Mutations in a minibinder against a bacterial cupin domain

The target is a bacterial Cupin 2 conserved barrel domain protein. The site consists mainly of strands and loops, together with a short helical stretch near the C-terminus. The binder is a 78-residue minibinder that meets this surface with its first and third helices. All structures and changes in binding described here are computed, not measured.

Target sequence: MKKHNVFDIDGMEMPAGRRTRVMIGSNGAIDGEYFCQGYVVIYPDGSIPMHEHETVETYTILKGSGRMTVDGEVSEVREGDFVYIDSHKEHELVNTGDEDLHMMFVYAPKMVVAHWAEEQAGRV

Starting binder: SLQYRRDKVAAYVKGQERLYEKAKPFMSPANRAEFERAHAFWLRIRANAQGSSEAEIDLFYRKVGEQSLLMNAALQAQ

The predicted pose of the binder on its target:
Amino acid sequence: MKKHNVFDIDGMEMPAGRRTRVMIGSNGAIDGEYFCQGYVVIYPDGSIPMHEHETVETYTILKGSGRMTVDGEVSEVREGDFVYIDSHKEHELVNTGDEDLHMMFVYAPKMVVAHWAEEQAGRV
Amino acid sequence: SLQYRRDKVAAYVKGQERLYEKAKPFMSPANRAEFERAHAFWLRIRANAQGSSEAEIDLFYRKVGEQSLLMNAALQAQ
């Protein structure tokens, strides 16, 4: 059994106002197969900026609320919502609330996605 | 798009300010001074993001990325 707690993992504070923790998979706290899974805290007015990748992905809203965009389709999201994002669809999640937004992501297949490095390099 | 990047300037400044408050106790005086210079530049861009050139917006995001990495490094080294 491989086990880690989200709050024992430092993760990375991203320029767009969030802390991203890859828990399982590539560069994760736990090396696993097939998929990657992580935990994101998005601060008020923070975001996961608009991006796309070949992986399919889900976002699960664990606490808080925000605005989700997928290929131009916009929806408000709240605690308990699951969002499925097809391969190569542009997507963004913005914390429109006054409290931290907690979100769990899963994407497949297991790989390193480029958008984190691009954001850090200022190429968002 | 350039317009998308202009629209996000204010949010990125707020994100850097939040990160700085966490990282500041662990940063060298030189790195804090560099952050303050970058921050002054970011506030000028924020004041007129819609009128800023593409080159100025590119520089804004490059400096944000550079400072973010330095601040994350300071937090991880503690």

Each mutant is made from the running best, initially the starting binder. Mutations are always in the binder, and residues of the target are identified as such.

(1) Gly15→Asn adds a side chain at a helix 1 position that has no lasting contact with the target. Per the model, the mutation probably enhances recognition of the target. Asn15 lies against target Ala16 and Gly17, and binder Gln16 gains a hydrogen bond to the backbone of target Pro15. A small polar side chain plausibly fills a gap beside exposed backbone. This mutant becomes the running best.

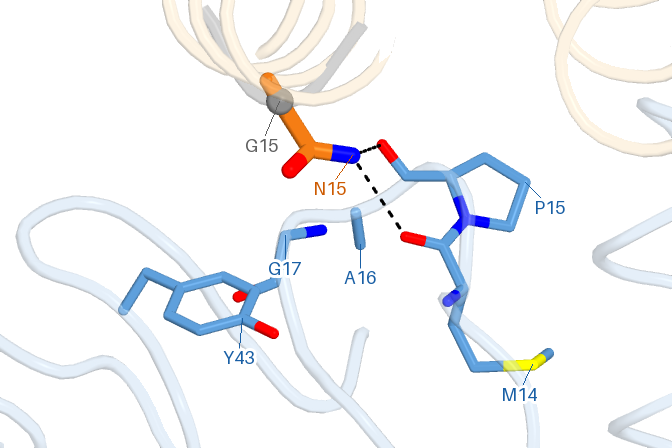
Gly15→Asn beside target Met14, Pro15, Ala16, Gly17 and Tyr43, with the old residue in gray, the new one in orange and target residues in blue. The close-ups each come from a single predicted structure, whose polar contacts are dashed; the text counts only contacts that most of the models share.

(2) Tyr4→Arg replaces a helix 1 tyrosine that rests on target Met50 and Glu92, hydrogen-bonding to that glutamate and to the methionine's backbone. Against the running best, the mutant likely loses on predicted binding. Arg4 still contacts target Met50 and forms a salt bridge with target Glu92, but the backbone hydrogen bond is gone. The charge pair apparently does not replace what the ring and its hydroxyl provide.

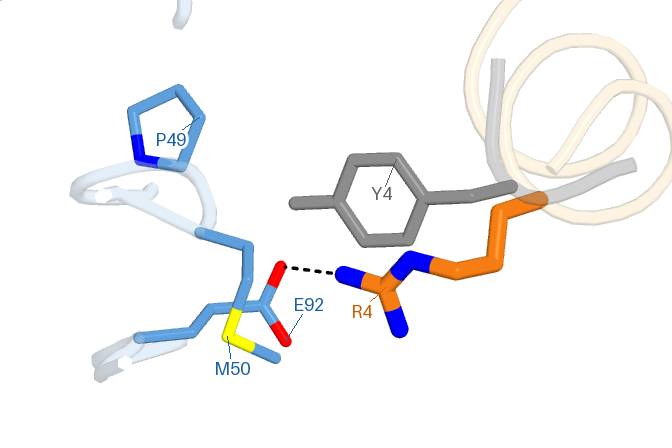
Tyr4→Arg with target Pro49, Met50 and Glu92.

(3) Glu66→Ser shortens and neutralizes a helix 3 residue that makes no consistent target contact. The prediction is that this probably leaves the binder holding the target much less tightly. Ser66 only grazes target Gln120, and binder Arg5 loses its hydrogen bond to the backbone of target Gly122. The effect may be indirect, since serine favors helices less than glutamate does.

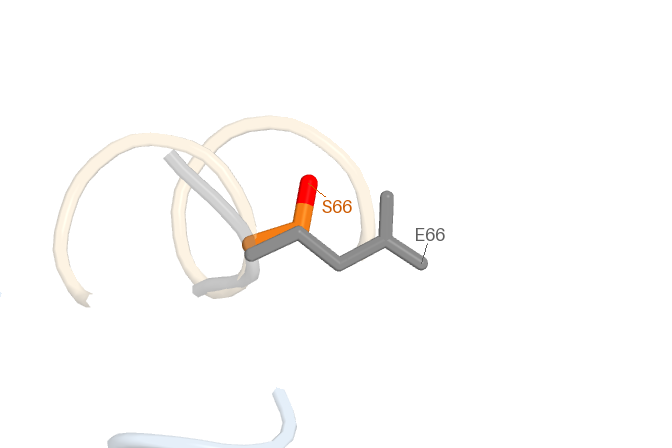
Glu66→Ser, with no target residue near enough to be drawn.

(4) Val64→Trp enlarges a helix 3 residue that lightly brushes target Pro15. Per the model, the mutation probably impairs recognition severely. The mutant cannot be placed reliably on the target, so its contacts are unknown. One possibility is that the indole is too bulky for the space between helix 3 and the proline.

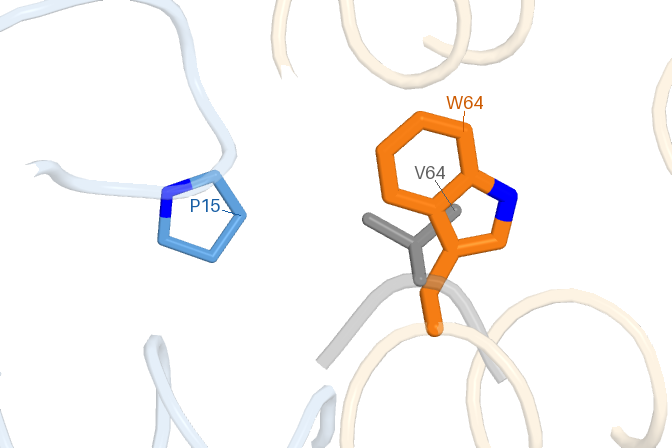
Val64→Trp with target Pro15.

(5) Tyr4→Arg/Leu69→Gln changes both the tyrosine bonded to target Met50 and Glu92 and a helix 3 leucine that leans on target Gln120. Against the running best, the pair likely loses on computed binding. Arg4 retains only its packing against target Met50, Gln69 scarcely reaches target Gln120, and binder Arg5 no longer bonds to the backbone of target Gly122. Both sites lose contact, but Tyr4→Arg is unfavorable alone, so the contribution of Gln69 is unclear.

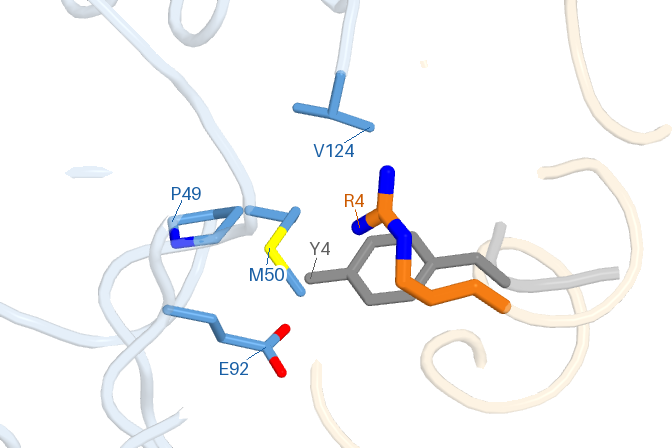
Tyr4→Arg in the double mutant, with target Pro49, Met50, Glu92 and Val124.

(6) Tyr4→His puts a smaller ring in place of the tyrosine spanning target Met50 and Glu92. Probably, the mutation leaves the modelled binder attached far less tightly. His4 keeps a hydrogen bond to target Glu92 but loses the packing and the bond to the target Met50 backbone, presumably for lack of reach. A new contact between binder Ser68 and target Pro15 does not compensate.

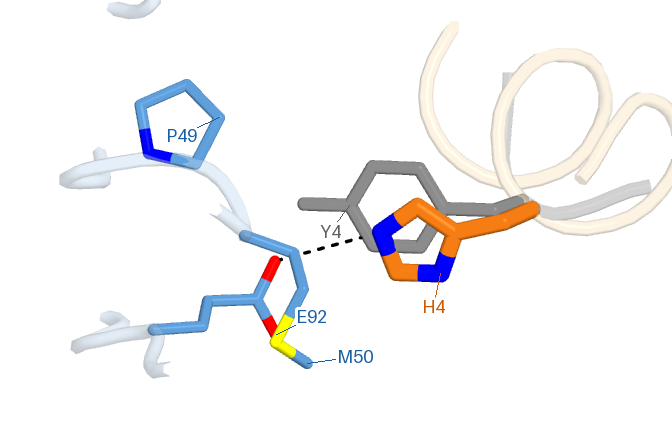
Tyr4→His with target Pro49, Met50 and Glu92.

(7) Arg5→Ile removes a helix 1 arginine that hydrogen-bonds to the backbone of target Gly122. Per the model, recognition is probably greatly impaired. Ile5 makes no lasting contact, binder Tyr4 loses its hold on target Met50, and the salt bridge from binder Lys8 to target Glu92 disappears. These wider losses suggest that the β-branched residue shifts how the start of helix 1 sits.

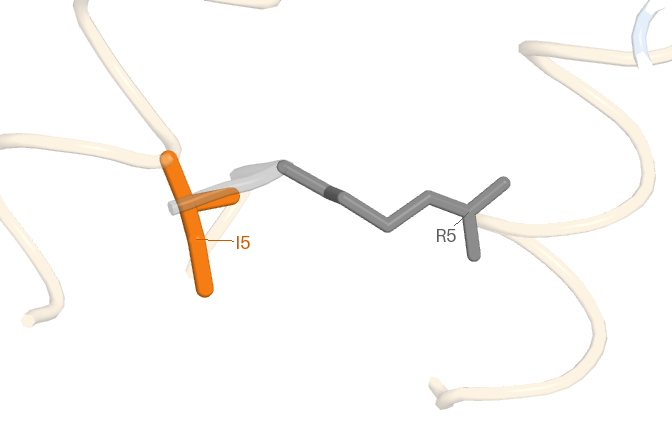
Arg5→Ile, with the old binder laid onto the new pose and no target residue close enough to show.

(8) Tyr12→Met replaces a helix 1 ring that covers target Pro15 and Ala16. Against the running best, the mutant likely loses on predicted binding. Met12 contacts the proline but no longer the alanine. Aromatic rings stack well on proline, and a narrow, flexible side chain probably covers this loop less completely.

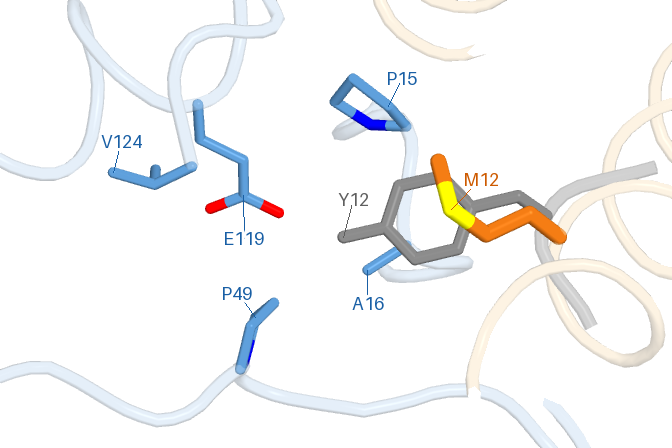
Tyr12→Met with target Pro15, Ala16, Pro49, Glu119 and Val124.

(9) Tyr4→Lys places a flexible cation where the tyrosine packs and hydrogen-bonds with target Met50 and Glu92. By prediction, this probably leaves the binder binding much less tightly. No dependable bound arrangement emerges. Taken with the arginine mutants, the result suggests that a positive charge near target Glu92 cannot stand in for the tyrosine's shape and hydroxyl.

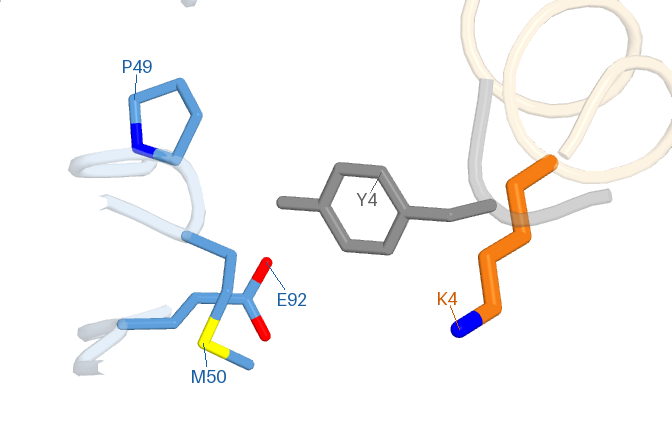
Tyr4→Lys with target Pro49, Met50 and Glu92.

(10) Arg18→Ala truncates a helix 1 arginine lying against target Tyr43. Per the model, the mutation probably impairs recognition sharply, and the binder's position on the target becomes uncertain. Arginine can offer an aromatic ring both a flat surface and a cation–π interaction, so alanine may remove an anchor for this part of the helix.

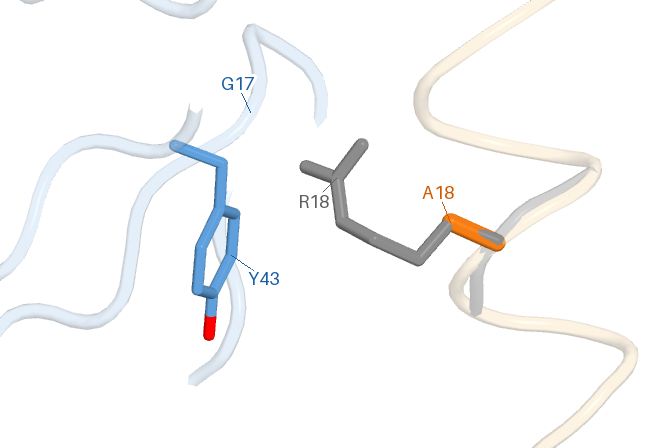
Arg18→Ala laid onto the earlier design's pose, with target Gly17 and Tyr43.

(11) Tyr12→Asn/Asn72→Lys alters the ring over target Pro15 and Ala16, along with a helix 3 asparagine that contacts target Glu13 and hydrogen-bonds to its backbone. Against the running best, the pair likely loses heavily on computed binding. The model finds no trustworthy placement. Both helices may lose their grip on the same target segment, though the two effects cannot be separated.

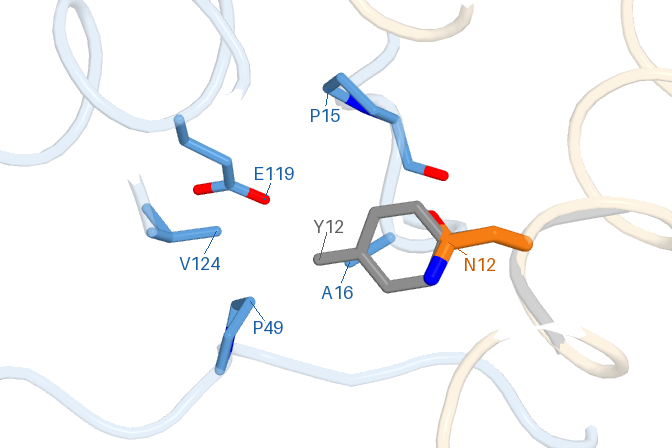
Tyr12→Asn in the double mutant, laid onto the earlier design's pose, with target Pro15, Ala16, Pro49, Glu119 and Val124.

(12) Tyr4→Gly deletes the side chain that engages target Met50 and Glu92. Probably, the mutation leaves predicted binding far weaker. Gly4 has no stable contact with the target, although binder Ala11 now touches target Asp45. Loss of the tyrosine's packing and hydrogen bonds is the simplest explanation, and glycine may also loosen the helix.

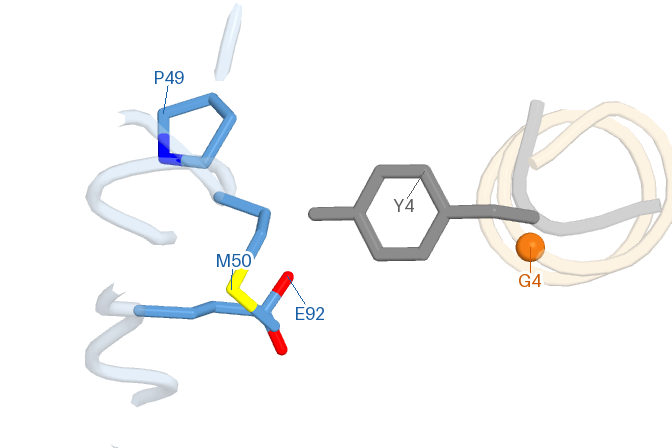
Tyr4→Gly with target Pro49, Met50 and Glu92.

(13) Glu66→Tyr introduces a ring in place of the helix 3 glutamate, which has no persistent target contact. Per the model, this probably impairs recognition severely, and no reliable complex is obtained. Direct contacts do not explain the result. Since both serine and tyrosine fare badly here, the glutamate may support the binder's own structure or charge balance.

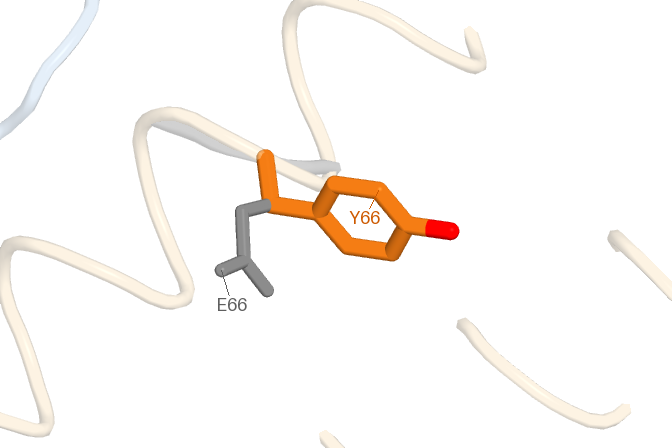
Glu66→Tyr laid onto the earlier design's pose, with no target residue near enough to appear.

(14) Asn31→Asp/His39→Arg changes two helix 2 residues, neither in regular contact with the target. Against the running best, the pair likely wins on predicted binding. The new residues also stay off the target, while binder Asn72 gains packing against target Met12. An indirect effect on the helical bundle is possible, but the contacts give no clear cause, and neither mutation can be credited alone. Both join Asn15 in the running best.

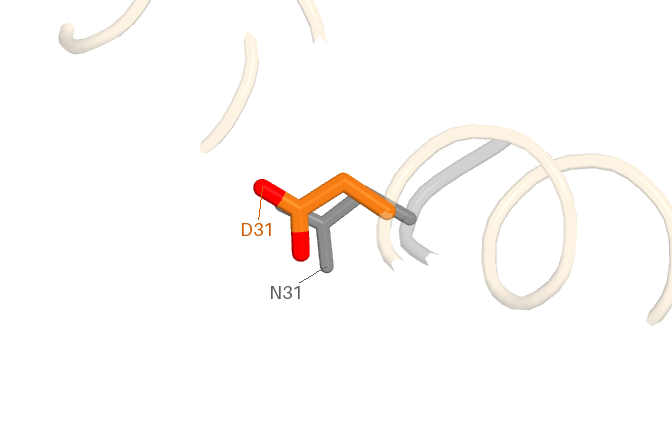
Asn31→Asp in the double mutant, with no target residue close enough to be drawn.

(15) Lys8→Leu/Arg62→Gln replaces the helix 1 lysine paired with target Glu92 and a helix 3 arginine that skims target Ala121 and Gly122. Probably, the pair leaves the modelled binder binding less tightly. Leu8 only brushes target Ser47, Pro49 and Val124, and Gln62 hardly meets target Gly122. Binder Tyr61 gains contact with target Val124, but target Glu13 loses its salt bridge to binder Lys22 and its backbone hydrogen bond to binder Ser68. The lost polar contacts may outweigh any relief from Lys22 no longer lying near the like charge of target Arg19.

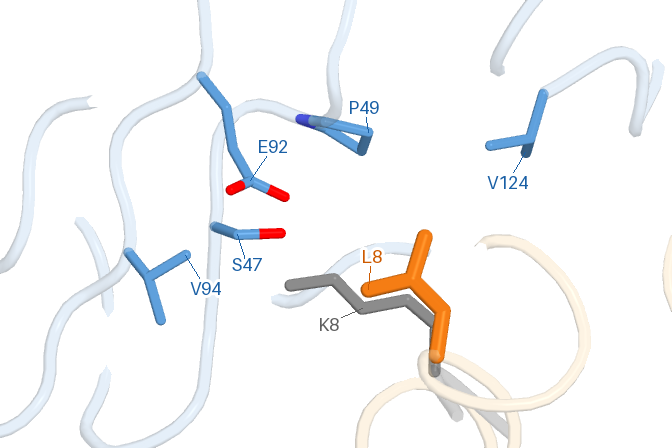
Lys8→Leu in the double mutant, with target Ser47, Pro49, Glu92, Val94 and Val124.

(16) Lys8→Asp/Tyr12→Phe reverses the charge that pairs with target Glu92 and removes the hydroxyl from the ring on target Pro15 and Ala16. Per the model, recognition is probably greatly impaired. The mutant has no well-defined position on the target. Repulsion between Asp8 and target Glu92 is a plausible cause, but Phe12 is not tested alone and may contribute.

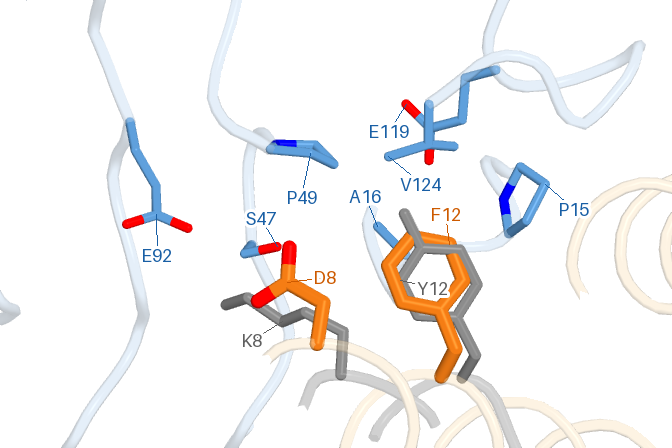
Lys8→Asp/Tyr12→Phe with target residues including Pro15, Ala16, Pro49 and Glu92.

(17) Lys22→Ile/Leu69→Arg replaces a helix 1 lysine, salt-bridged to target Glu13 but close to target Arg19, and the leucine resting on target Gln120. Against the running best, the pair likely ties on predicted binding. Ile22 has no regular target contact, whereas Arg69 keeps the packing against target Gln120 and adds a hydrogen bond to its backbone. The new bond and the relieved repulsion may offset the lost salt bridge. Neither mutation is carried forward.

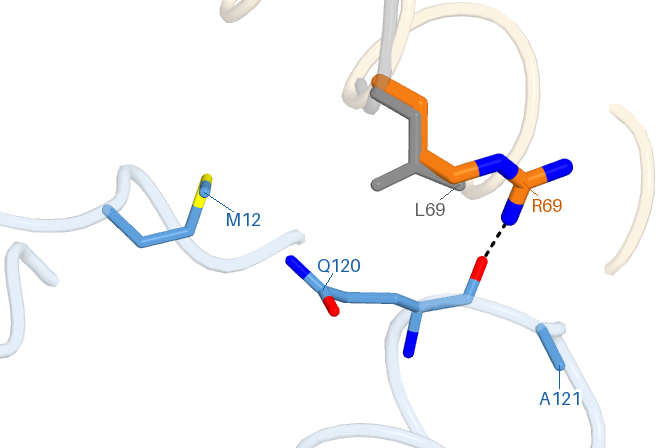
Leu69→Arg in the double mutant, with target Met12, Gln120 and Ala121.

(18) Ser68→Asn lengthens a helix 3 residue that hydrogen-bonds to the backbone of target Glu13. By prediction, the mutation probably leaves the binder binding the target more tightly. Asn68 preserves that bond and also fits against target Pro15. The amide seems large enough to add contact without giving up the polar interaction. This mutant becomes the running best.

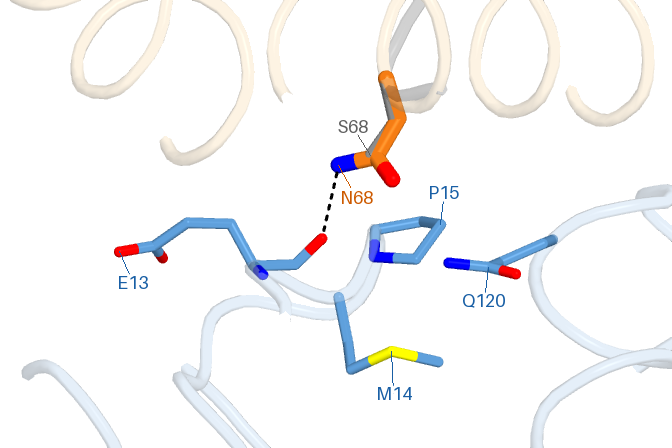
Ser68→Asn with target Glu13, Met14, Pro15 and Gln120.

(19) Arg5→Leu/Arg62→Glu replaces two arginines. In the running best, Arg5 now only grazes target Gly122 and Val124, and Arg62 lightly touches target Ala121 and Gly122. Per the model, the pair probably leaves recognition intact. Leu5 settles against target Val124, while Glu62 keeps the same faint contacts. The contrast with Arg5→Ile may reflect leucine's better fit in a helix or the prior loss of the arginine's hydrogen bond, though Glu62 complicates the comparison. The pair is not retained.

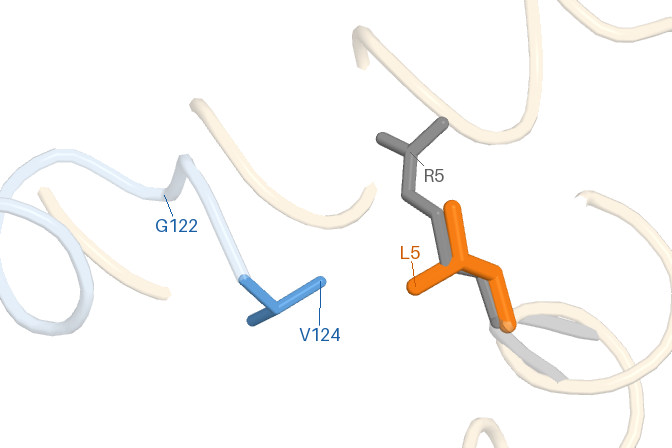
Arg5→Leu in the double mutant, with target Gly122 and Val124.

The best design overall is mutant 18, which carries Gly15→Asn/Asn31→Asp/His39→Arg/Ser68→Asn. Its predicted binding is far better than that of the starting binder, and its interface is modelled with confidence.

Final binder: SLQYRRDKVAAYVKNQERLYEKAKPFMSPADRAEFERARAFWLRIRANAQGSSEAEIDLFYRKVGEQNLLMNAALQAQ

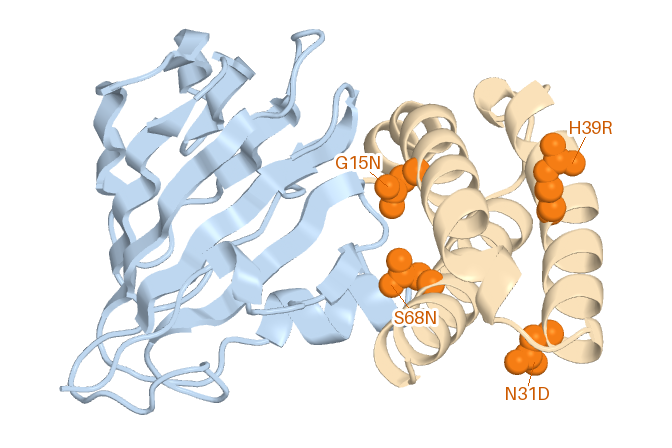
The whole final complex, with the target in pale blue, the binder in pale orange and side chains that differ from the start as orange spheres.

The predictions favor a binder that grips the target segment from Gly11 to Gly17 with two helices, using amide side chains to bond to its backbone. In the final design, binder Asn15 bonds to target Met14 and Pro15, Gln16 to target Pro15, Asn68 and Asn72 to target Glu13, and Gln76 to target Gly11. Asparagine at binder positions 15 and 68 is supported by single mutations. Tyrosine is preferred to methionine at binder position 12, over target Pro15 and Ala16.

Elsewhere on helix 1, the predictions favor Tyr4 against target Met50 and Glu92, and Arg18 against target Tyr43, where it also pairs with target Glu13 in the final design. Binder Lys8 appears to suit target Glu92, although that evidence comes from double mutants. Binder positions 5, 22, 62 and 69 accept certain paired changes, and Asp31 with Arg39 is favored away from the interface.

The predictions argue against trading binder Tyr4 for a cationic or smaller residue, truncating Arg18, and placing isoleucine at position 5 or tryptophan at position 64. They also favor keeping binder Glu66, a reminder that a residue without lasting target contacts is not necessarily free to change.